User: How does this 72-residue minibinder sit on its target, bacterial endonuclease III?

Target: MPSGLPKKSAAKTGPQSKQTKKPAPAWTAAKISAILDRLEKAYPTAHLELDFTSPLELLIATIMAAQCTDKLVNEVTAKLFKKYRWPEDYAGVPPEELEQDIRPVTFFQNKARLIQKCCRQLIDKHGGNVPANLDALVDLPGVGRKTANVVLAHAFGQQTVAVDTHVKRLSTERLSFSPQADPDKIEMDLRHLLPPQRYSRGTILLQWHGRYTCQARRPQCSKCVIADFCPYEKKTI

Starting design: LAGMTSAAARRELRRIRRDMLREVRRTGETDSYYYALYLYRKVIENGSDSDARFARALIARSRRAVARIRAQ

Co-folded model of the target and the binder:
Amino acid sequence: MPSGLPKKSAAKTGPQSKQTKKPAPAWTAAKISAILDRLEKAYPTAHLELDFTSPLELLIATIMAAQCTDKLVNEVTAKLFKKYRWPEDYAGVPPEELEQDIRPVTFFQNKARLIQKCCRQLIDKHGGNVPANLDALVDLPGVGRKTANVVLAHAFGQQTVAVDTHVKRLSTERLSFSPQADPDKIEMDLRHLLPPQRYSRGTILLQWHGRYTCQARRPQCSKCVIADFCPYEKKTI
Amino acid sequence: LAGMTSAAARRELRRIRRDMLREVRRTGETDSYYYALYLYRKVIENGSDSDARFARALIARSRRAVARIRAQ
Repeated sequence: MPSGLPKKSAAKTGPQSKQTKKPAPAWTAAKISAILDRLEKAYPTAHLELDFTSPLELLIATIMAAQCTDKLVNEVTAKLFKKYRWPEDYAGVPPEELEQDIRPVTFFQNKARLIQKCCRQLIDKHGGNVPANLDALVDLPGVGRKTANVVLAHAFGQQTVAVDTHVKRLSTERLSFSPQADPDKIEMDLRHLLPPQRYSRGTILLQWHGRYTCQARRPQCSKCVIADFCPYEKKTI
Repeated sequence: LAGMTSAAARRELRRIRRDMLREVRRTGETDSYYYALYLYRKVIENGSDSDARFARALIARSRRAVARIRAQ
């Protein structure tokens, strides 16, 4: 017999914060396709909620949307995009004028500086065009991997997996598509799991499901169209 | 540039480019370059078709000139 390692009482378990000890479901291609098909039926009008008419408009809106609601960004850009139409409009405007024009958004002074630097780099390195390339996009000031993936998917029609807080919650805490905490690693796990031709649409469906049904504090499991697939132990009825 | 004749506007755009290039050469700083591009874009948006073509040409020439200065 081992030398009497103190047994922690098996009756004393802390609250389950994550299901790291439970095996993930065996997610087959058929199950993933069925989940996406059900989500499509539940959210047929799911779409990116940021307003834009060009790759530049989407890039600017997405920088502004960091830690800010899409609704507030859309209210600001409705006027902003009438005044600023080219990278040169952002790049050379007096900085305090750009700050005033975006002032309602959070961190507007830093965002104005990032937008101006971003547009200067578009002019200098990309001929005044938004590049349709992940590496080039993430090199831009104020543009991370999530922003780049959004722009590639919705302005350029590419298949990408943009991981926001909703996609992260669903992929880790609820559906166990990924054991990762890092959004970049979650993106990679989802790219192995989702059909490649459904990356962008599938991501939007997950985002909408997380926003409107599978919420952080009170998931509405009784109306969840994929509840029978879901391994989450704390389902609400 | 509002209210100027086309000839006066083009003279002003040429002067802006000249002054910008002098400043970039003297200081190595490019704020004046991007401000010049901003003004040229306002002419493209608000000006006649011929003034817009003139401003686009100045954008292209200014990009090349500043790129050459930066490479030195």

Expert: The binder's helix 2 makes most of the contacts. Its Tyr34, Leu37, Tyr38 and Arg41 rest on a largely helical target surface spanning Trp86 to Val93 and Arg120 to Asp124. Binder Asp31, Arg41 and Lys42 form salt bridges with target Arg120, Glu88 and Asp89, respectively, while Arg70 on helix 3 pairs with target Asp124. All structures and binding effects here are computed estimates, untested by experiment. Each trial is compared with the parent, the best design so far.

User: Binder Arg41 lies against target Trp86 and pairs with Glu88, while binder Arg70 pairs with target Asp124. Would R41A+R70K strengthen the grip?

Expert: No, predicted binding stays roughly where it is, and the parent is kept. Ala41 only grazes target Glu88 and Asp89, and Lys70 hardly reaches Asp124. Both salt bridges seem dispensable while the remaining interface is intact.

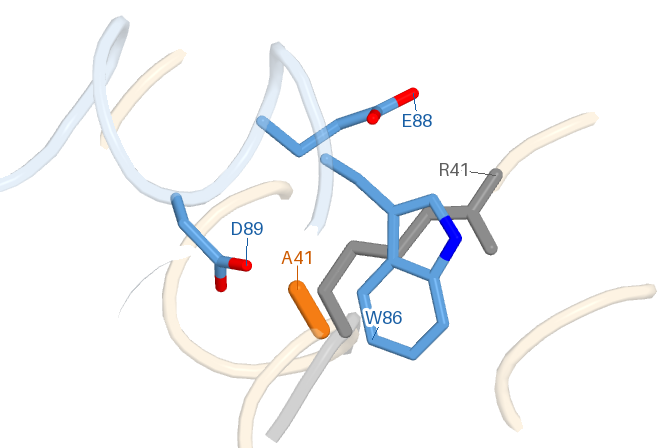
R41A beside target Trp86, Glu88 and Asp89, with the old side chain gray, the new one orange and target residues blue. Throughout, dashed lines are the polar contacts of just the one model drawn; only those that persist from model to model count as bonds in the text.

User: Binder Tyr33 brushes target Ile123 and Asp124, and binder Tyr38 covers target Asp89, Gly92 and Val93. Assume Y33W+Y38G is introduced. Is binding predicted to drop?

Expert: Yes, it is predicted to drop sharply, with no reliable bound arrangement. Glycine removes a broad ring and tends to destabilize helices, a plausible cause, though the tryptophan may contribute.

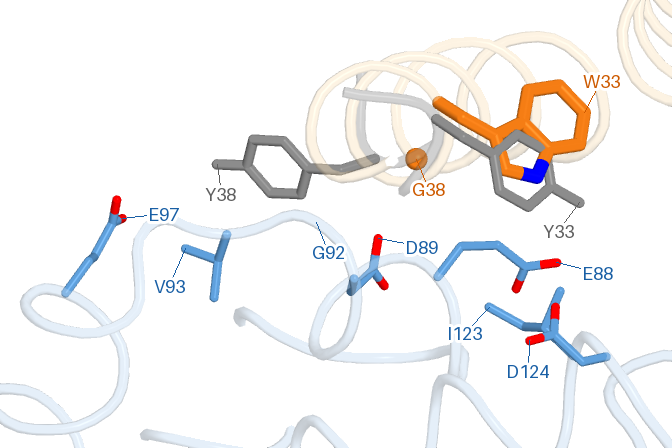
Y33W+Y38G with target Asp89, Gly92, Val93, Ile123 and Asp124.

User: Binder Tyr35, on helix 2, skims target Gly92. What does Y35S+R41I+R70K, which also replaces both bridging arginines, do to affinity?

Expert: It greatly reduces predicted affinity, leaving the binder's placement uncertain. Since Lys70 is tolerated alongside Ala41, suspicion falls on Ser35 or Ile41, both less suited to helices than alanine.

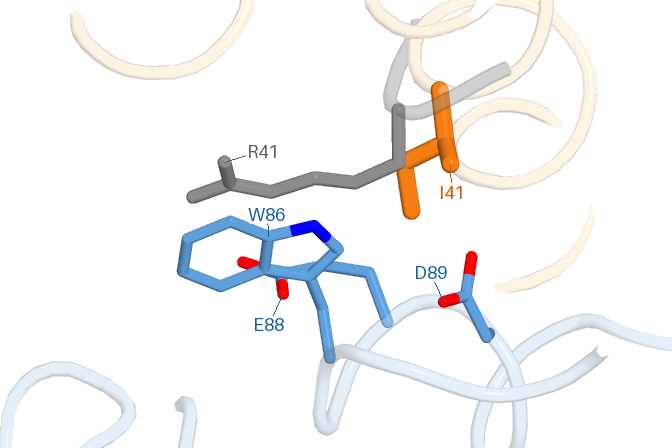
R41I laid onto the parent's pose, near target Trp86, Glu88 and Asp89.

User: Binder Asp31 pairs with target Arg120, while Tyr38 and Arg41 cover the patch around target Glu88 and Asp89. Is D31N+Y38A+R41A a stronger binder than the parent?

Expert: No, it is predicted to be far weaker, and no dependable complex emerges. Ala41 is tolerated in the first trial, so the lost Asp31 charge or Tyr38 ring is the likelier cause.

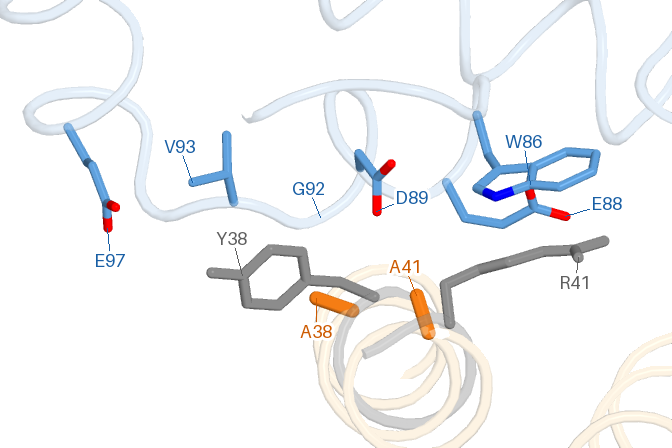
Y38A+R41A superimposed on the parent's pose, with target Trp86, Glu88, Asp89 and Val93.

User: Binder Glu45, on helix 2, sits near the like-charged target Asp89. Arg10 on helix 1 has no lasting contact, and Arg63 on helix 3 grazes target Glu88, Ile123 and Gly127. Imagine a version differing only by R10Q+E45D+R63K. How would its affinity compare?

Expert: Its predicted affinity is higher, and it becomes the parent. Asp45 hydrogen-bonds to target Trp86, though it remains near Asp89. Gln10 makes no steady contact, and Lys63 brushes target Glu88 and Ile123. The shorter acid may be better placed to accept that hydrogen bond, but no replacement is tested alone.

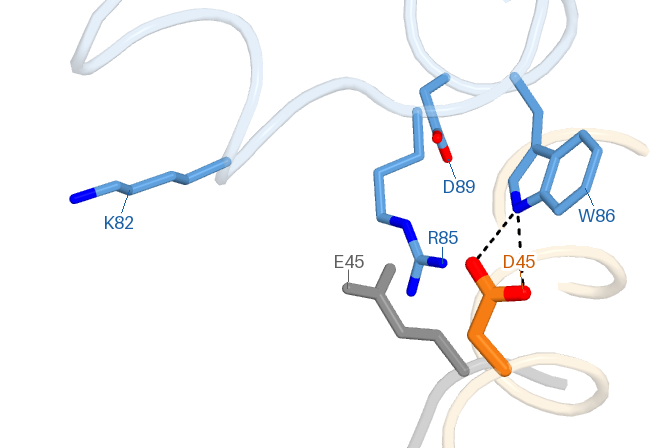
E45D among target Lys82, Arg85, Trp86 and Asp89.

User: Binder Asp31 and Arg70 bridge to target Arg120 and Asp124, and Tyr35 skims target Gly92. Would D31E+Y35D+R70L strengthen the grip?

Expert: No, the modelled grip weakens greatly, with no trustworthy pose. Adding an acid and removing an arginine probably suits this acidic surface poorly, and the longer Glu31 may also fit less well.

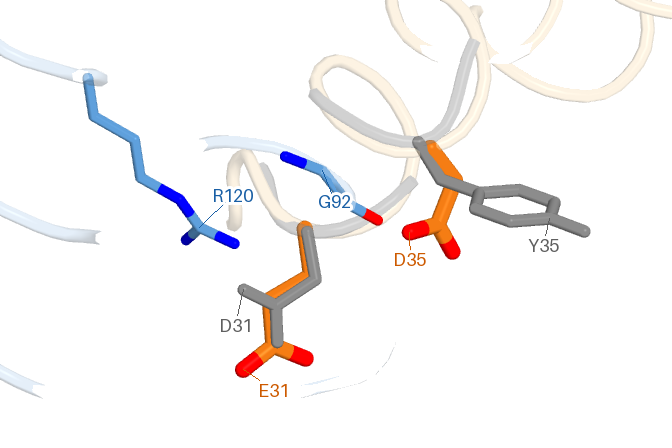
D31E+Y35D laid onto the parent's pose, with target Gly92 and Arg120.

User: Binder Tyr34 rests on target Ala91, Arg120 and Asp124, hydrogen-bonding to the last. Tyr38 covers target Asp89, Gly92 and Val93, and Lys42 pairs with that Asp89. With Y34V+Y38S+K42Y, is binding predicted to drop?

Expert: Yes, a steep drop is predicted, and the binder cannot be placed with confidence. Losing both rings and a complementary charge likely strips away too much of the binding face.

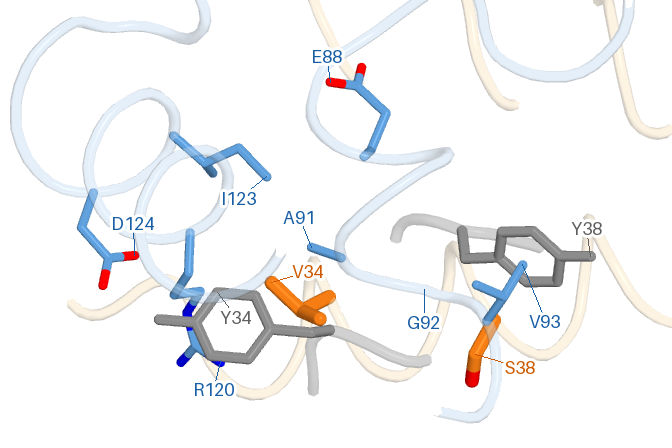
Y34V+Y38S facing target Ala91, Gly92, Val93, Arg120 and Asp124.

User: Binder Tyr34 and Asp45 hydrogen-bond to target Asp124 and Trp86, and Arg41 bridges to target Glu88. What does Y34F+R41K+D45N do to affinity?

Expert: It cuts computed affinity severely. Phe34 keeps the ring's packing and adds target Ile123, but lacks the hydrogen bond. Lys41 lies against target Trp86 and Glu88 without a salt bridge, Asn45 merely brushes that Trp86, and binder Leu37 loses target Ile123. Similar shapes apparently cannot make up for these polar links lost together.

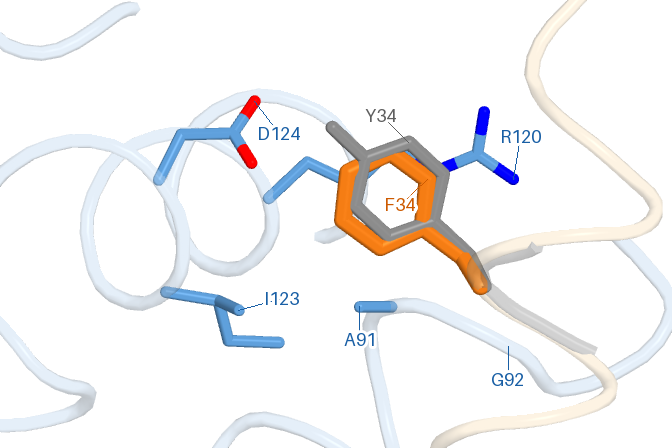
Y34F beside target Ala91, Arg120, Ile123 and Asp124.

User: Binder Tyr35 and Tyr38 meet the target around Gly92, and binder Lys63 grazes target Glu88 and Ile123. Is Y35D+Y38L+K63L stronger than the parent?

Expert: No, it is expected to bind far more weakly, and its pose is unresolved. Leucine may substitute poorly for the flat ring, and the more negative binder may be repelled by the target's acids.

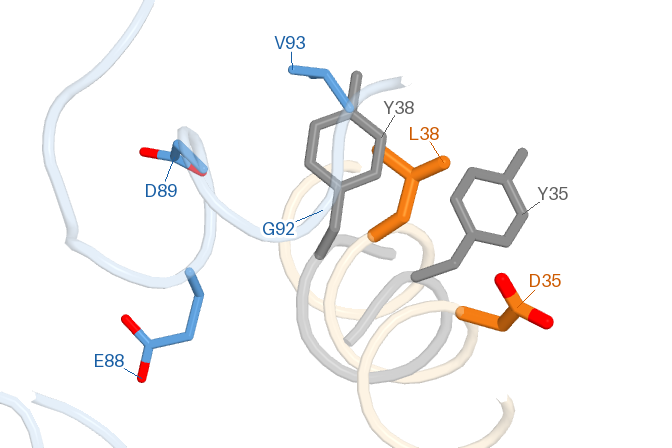
Y35D+Y38L with target Glu88, Asp89, Gly92 and Val93.

User: Binder Tyr33 lightly touches target Ile123 and Asp124, while Arg41 and Arg70 hold their salt bridges. Imagine the parent with only Y33W+R41Q+R70K changed. How would affinity compare?

Expert: Predicted affinity is lower. Gln41 still rests on target Trp86 and Glu88 but has no charge to pair, and neither Trp33 nor Lys70 keeps a steady contact. The first trial tolerates losing both bridges, so that loss alone is an incomplete explanation.

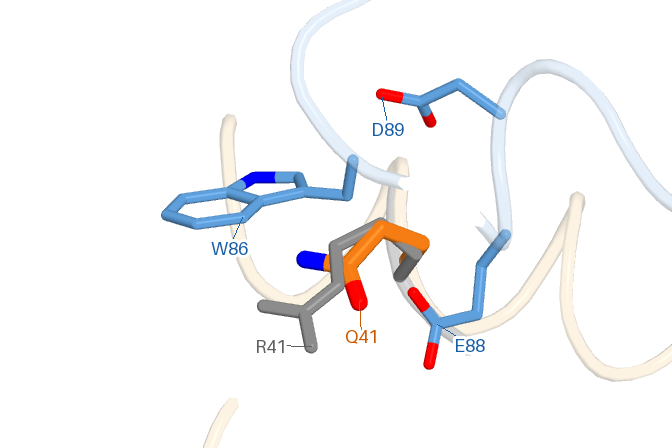
R41Q against target Trp86, Glu88 and Asp89.

User: Binder Asp31 pairs with target Arg120, and Tyr35 just reaches target Gly92. Would D31N+Y35F tighten the grip?

Expert: No, the predicted grip is much weaker, with no convincing placement. Neutralizing the partner of target Arg120 seems the likelier cause, although the missing Tyr35 hydroxyl cannot be excluded.

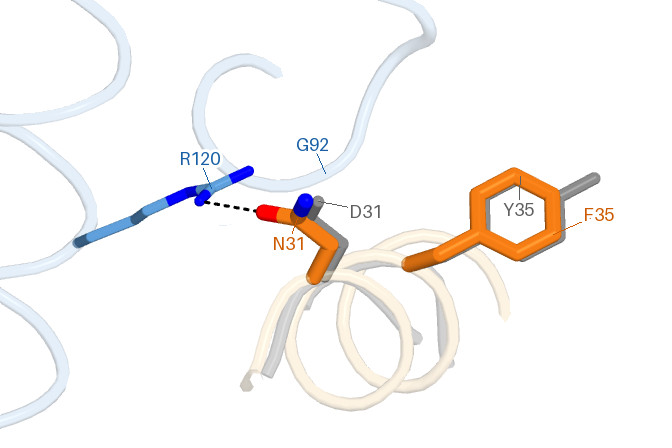
D31N+Y35F with target Gly92 and Arg120.

User: Binder Gln10 and Arg22 on helix 1, and Ser48 in a loop, have no regular target contact. Assume Q10R+R22D+S48T is introduced. Is binding predicted to drop?

Expert: No, it is predicted to stay level, so the parent stands. The new residues do not engage the target either, and the result suggests that Gln10 contributes little to the earlier gain.

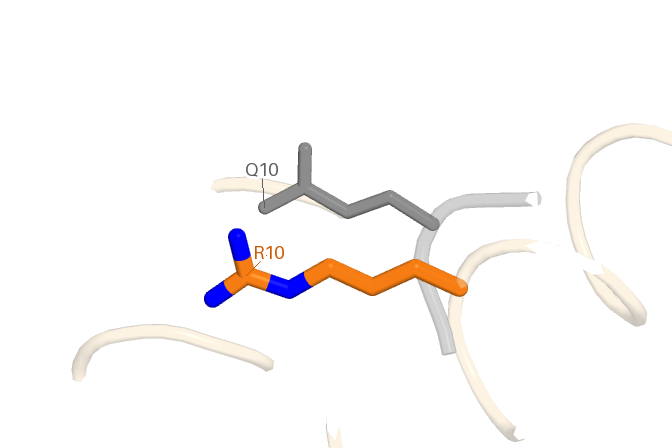
Q10R, with no target residue near enough to draw.

User: Binder Asp45 hydrogen-bonds to target Trp86 near Asp89, while Gln10 lacks a target partner. What does Q10R+D45R do to affinity?

Expert: It reduces modelled affinity greatly. Arg45 lies against target Lys83 and Arg85, hydrogen-bonding to the Lys83 backbone. Binder Tyr34 gains target Ile123, but binder Lys42 loses its bridge to target Asp89. Since Arg10 is tolerated in the previous trial, Arg45 is probably responsible, through that lost bridge and repulsion from target Arg85.

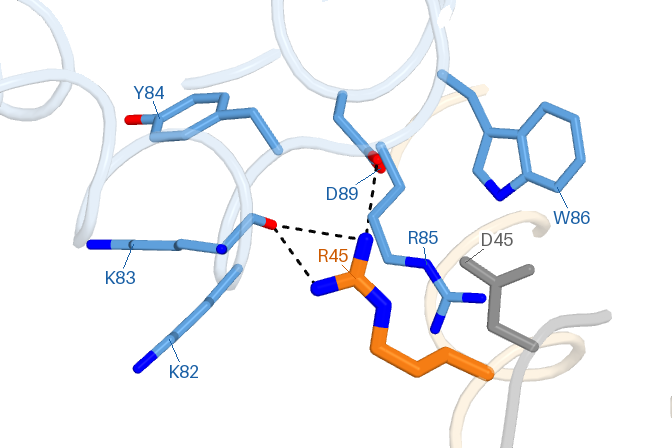
D45R among target Lys83, Arg85, Trp86 and Asp89.

User: Binder Tyr34 sits on target Ala91, Arg120 and Asp124, and Leu37 on target Glu88 and Ile123. Is Y34H+L37K a stronger binder?

Expert: No, it is computed to be far weaker and has no reliable pose. Histidine probably cannot match tyrosine's reach, while lysine would bring a charge against the nonpolar target Ile123.

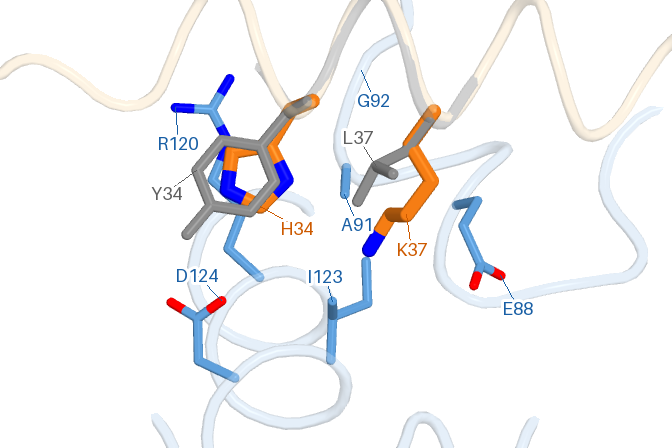
Y34H+L37K overlaid on the parent's pose, with target Glu88, Ala91, Arg120, Ile123 and Asp124.

User: Binder Tyr34 hydrogen-bonds to target Asp124, Tyr35 skims target Gly92, and Tyr38 covers that glycine and its surroundings. Imagine Y34F+Y35F+Y38N. How would affinity compare?

Expert: Expected affinity is far below the parent's, and the bound arrangement is uncertain. The lost hydrogen bond and ring could both matter, but their shares cannot be separated.

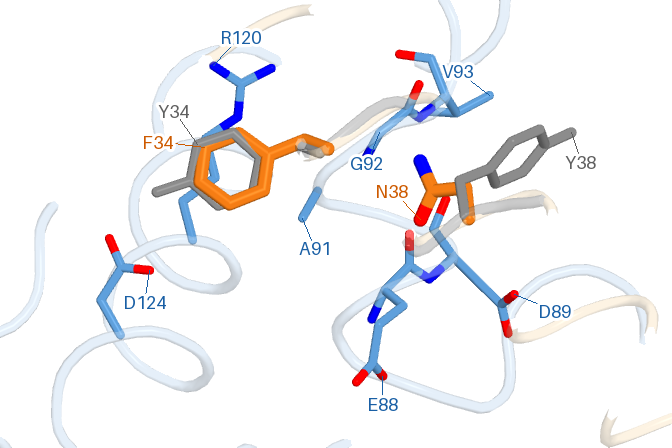
Y34F+Y38N laid onto the parent's pose, with target Asp89, Gly92, Val93, Arg120 and Asp124.

User: Binder Leu37 nestles against target Glu88 and Ile123, and Arg70 pairs with target Asp124. Would L37M+R70A strengthen the grip?

Expert: No, it weakens the predicted grip. Met37 only brushes target Glu88, and Ala70 has no steady contact. Because the Arg70 bridge seems dispensable in the first trial, poorer packing at position 37 is the likelier reason.

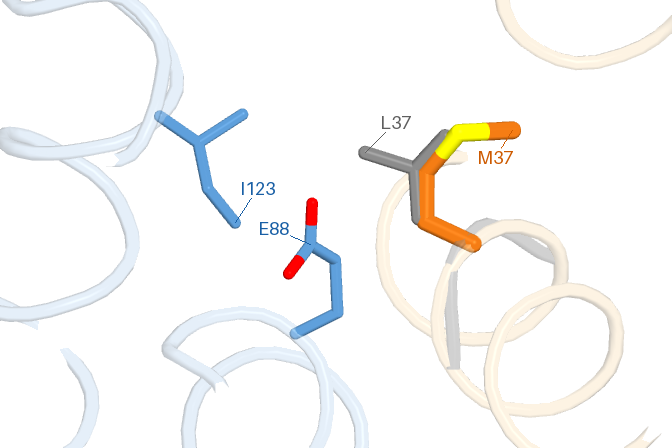
L37M beside target Glu88 and Ile123.

User: Binder Ala9, on helix 1, makes no lasting contact, and Tyr35 grazes target Gly92. Assume A9L+Y35R is introduced. Is binding predicted to drop?

Expert: No, it is predicted to rise, and this becomes the parent. Arg35 settles against target Pro94, while Leu9 has no steady target contact. Arginine's reach and positive charge plausibly suit this acidic region, though Leu9 could help indirectly.

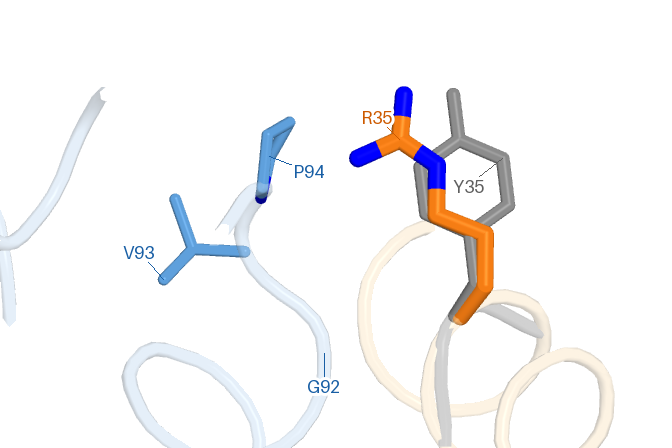
Y35R near target Gly92, Val93 and Pro94.

User: Binder Phe54 and Ile59, on helix 3, have no consistent target contact. Is F54A+I59M stronger than the parent?

Expert: Yes, it is predicted to be stronger, and both replacements are kept. Met59 rests on target Glu88, and binder Arg41 regains a salt bridge to Glu88 that this parent lacks. Ala54 does not engage the target. Flexible methionine may extend the packing around Glu88, though an indirect effect of Ala54 remains possible.

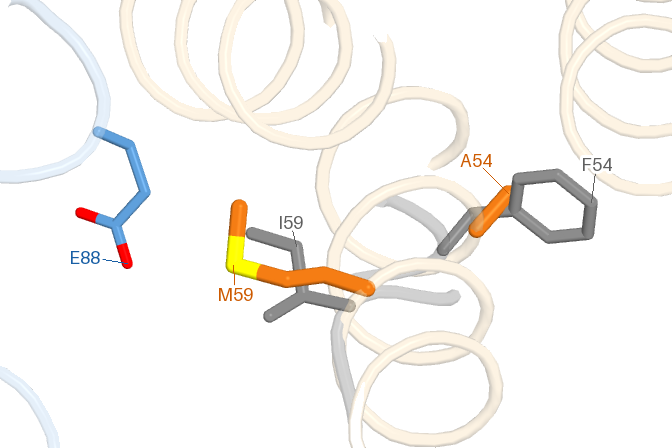
F54A+I59M with target Glu88.

User: Which design is best overall, and what does this target want from a binder?

Expert: The best carries A9L+R10Q+Y35R+E45D+F54A+I59M+R63K. It is predicted to bind far better than the starting design, with a confidently modelled interface in which binder Lys63 also bridges to target Glu88.

Final design: LAGMTSAALQRELRRIRRDMLREVRRTGETDSYYRALYLYRKVIDNGSDSDARAARALMARSKRAVARIRAQ

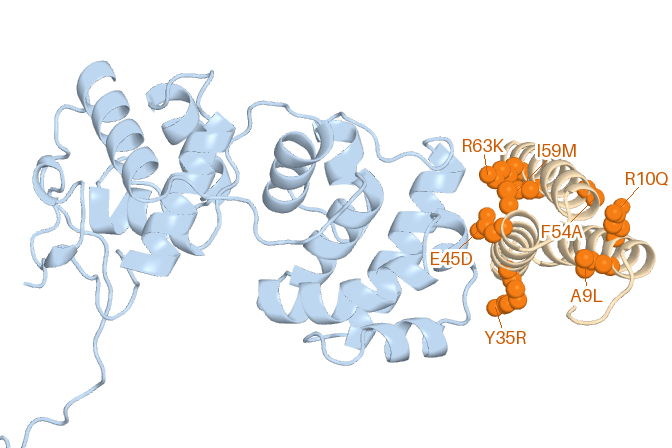
The whole final complex, with the target pale blue, the binder pale orange and side chains that differ from the start as orange spheres.

The predictions favor a helix with a tyrosine and leucine core: Tyr34 to pack and hydrogen-bond to target Asp124, Leu37 against target Glu88 and Ile123, and Tyr38 over target Gly92 and Val93. At either end they favor short acids, Asp31 for target Arg120 and Asp45 for target Trp86. Binder Arg41, Lys42, Lys63 and Arg70 complement the target's acids, although the Arg41 and Arg70 bridges appear more expendable than the core. Long side chains at the margins, Arg35 and Met59, accompany predicted gains.

Because the replacements come in groups, these individual roles are inferences. The predictions disfavor shrinking the core tyrosines, replacing Leu37, neutralizing Asp31, placing an acid at binder position 35, or putting arginine at position 45 beside target Arg85.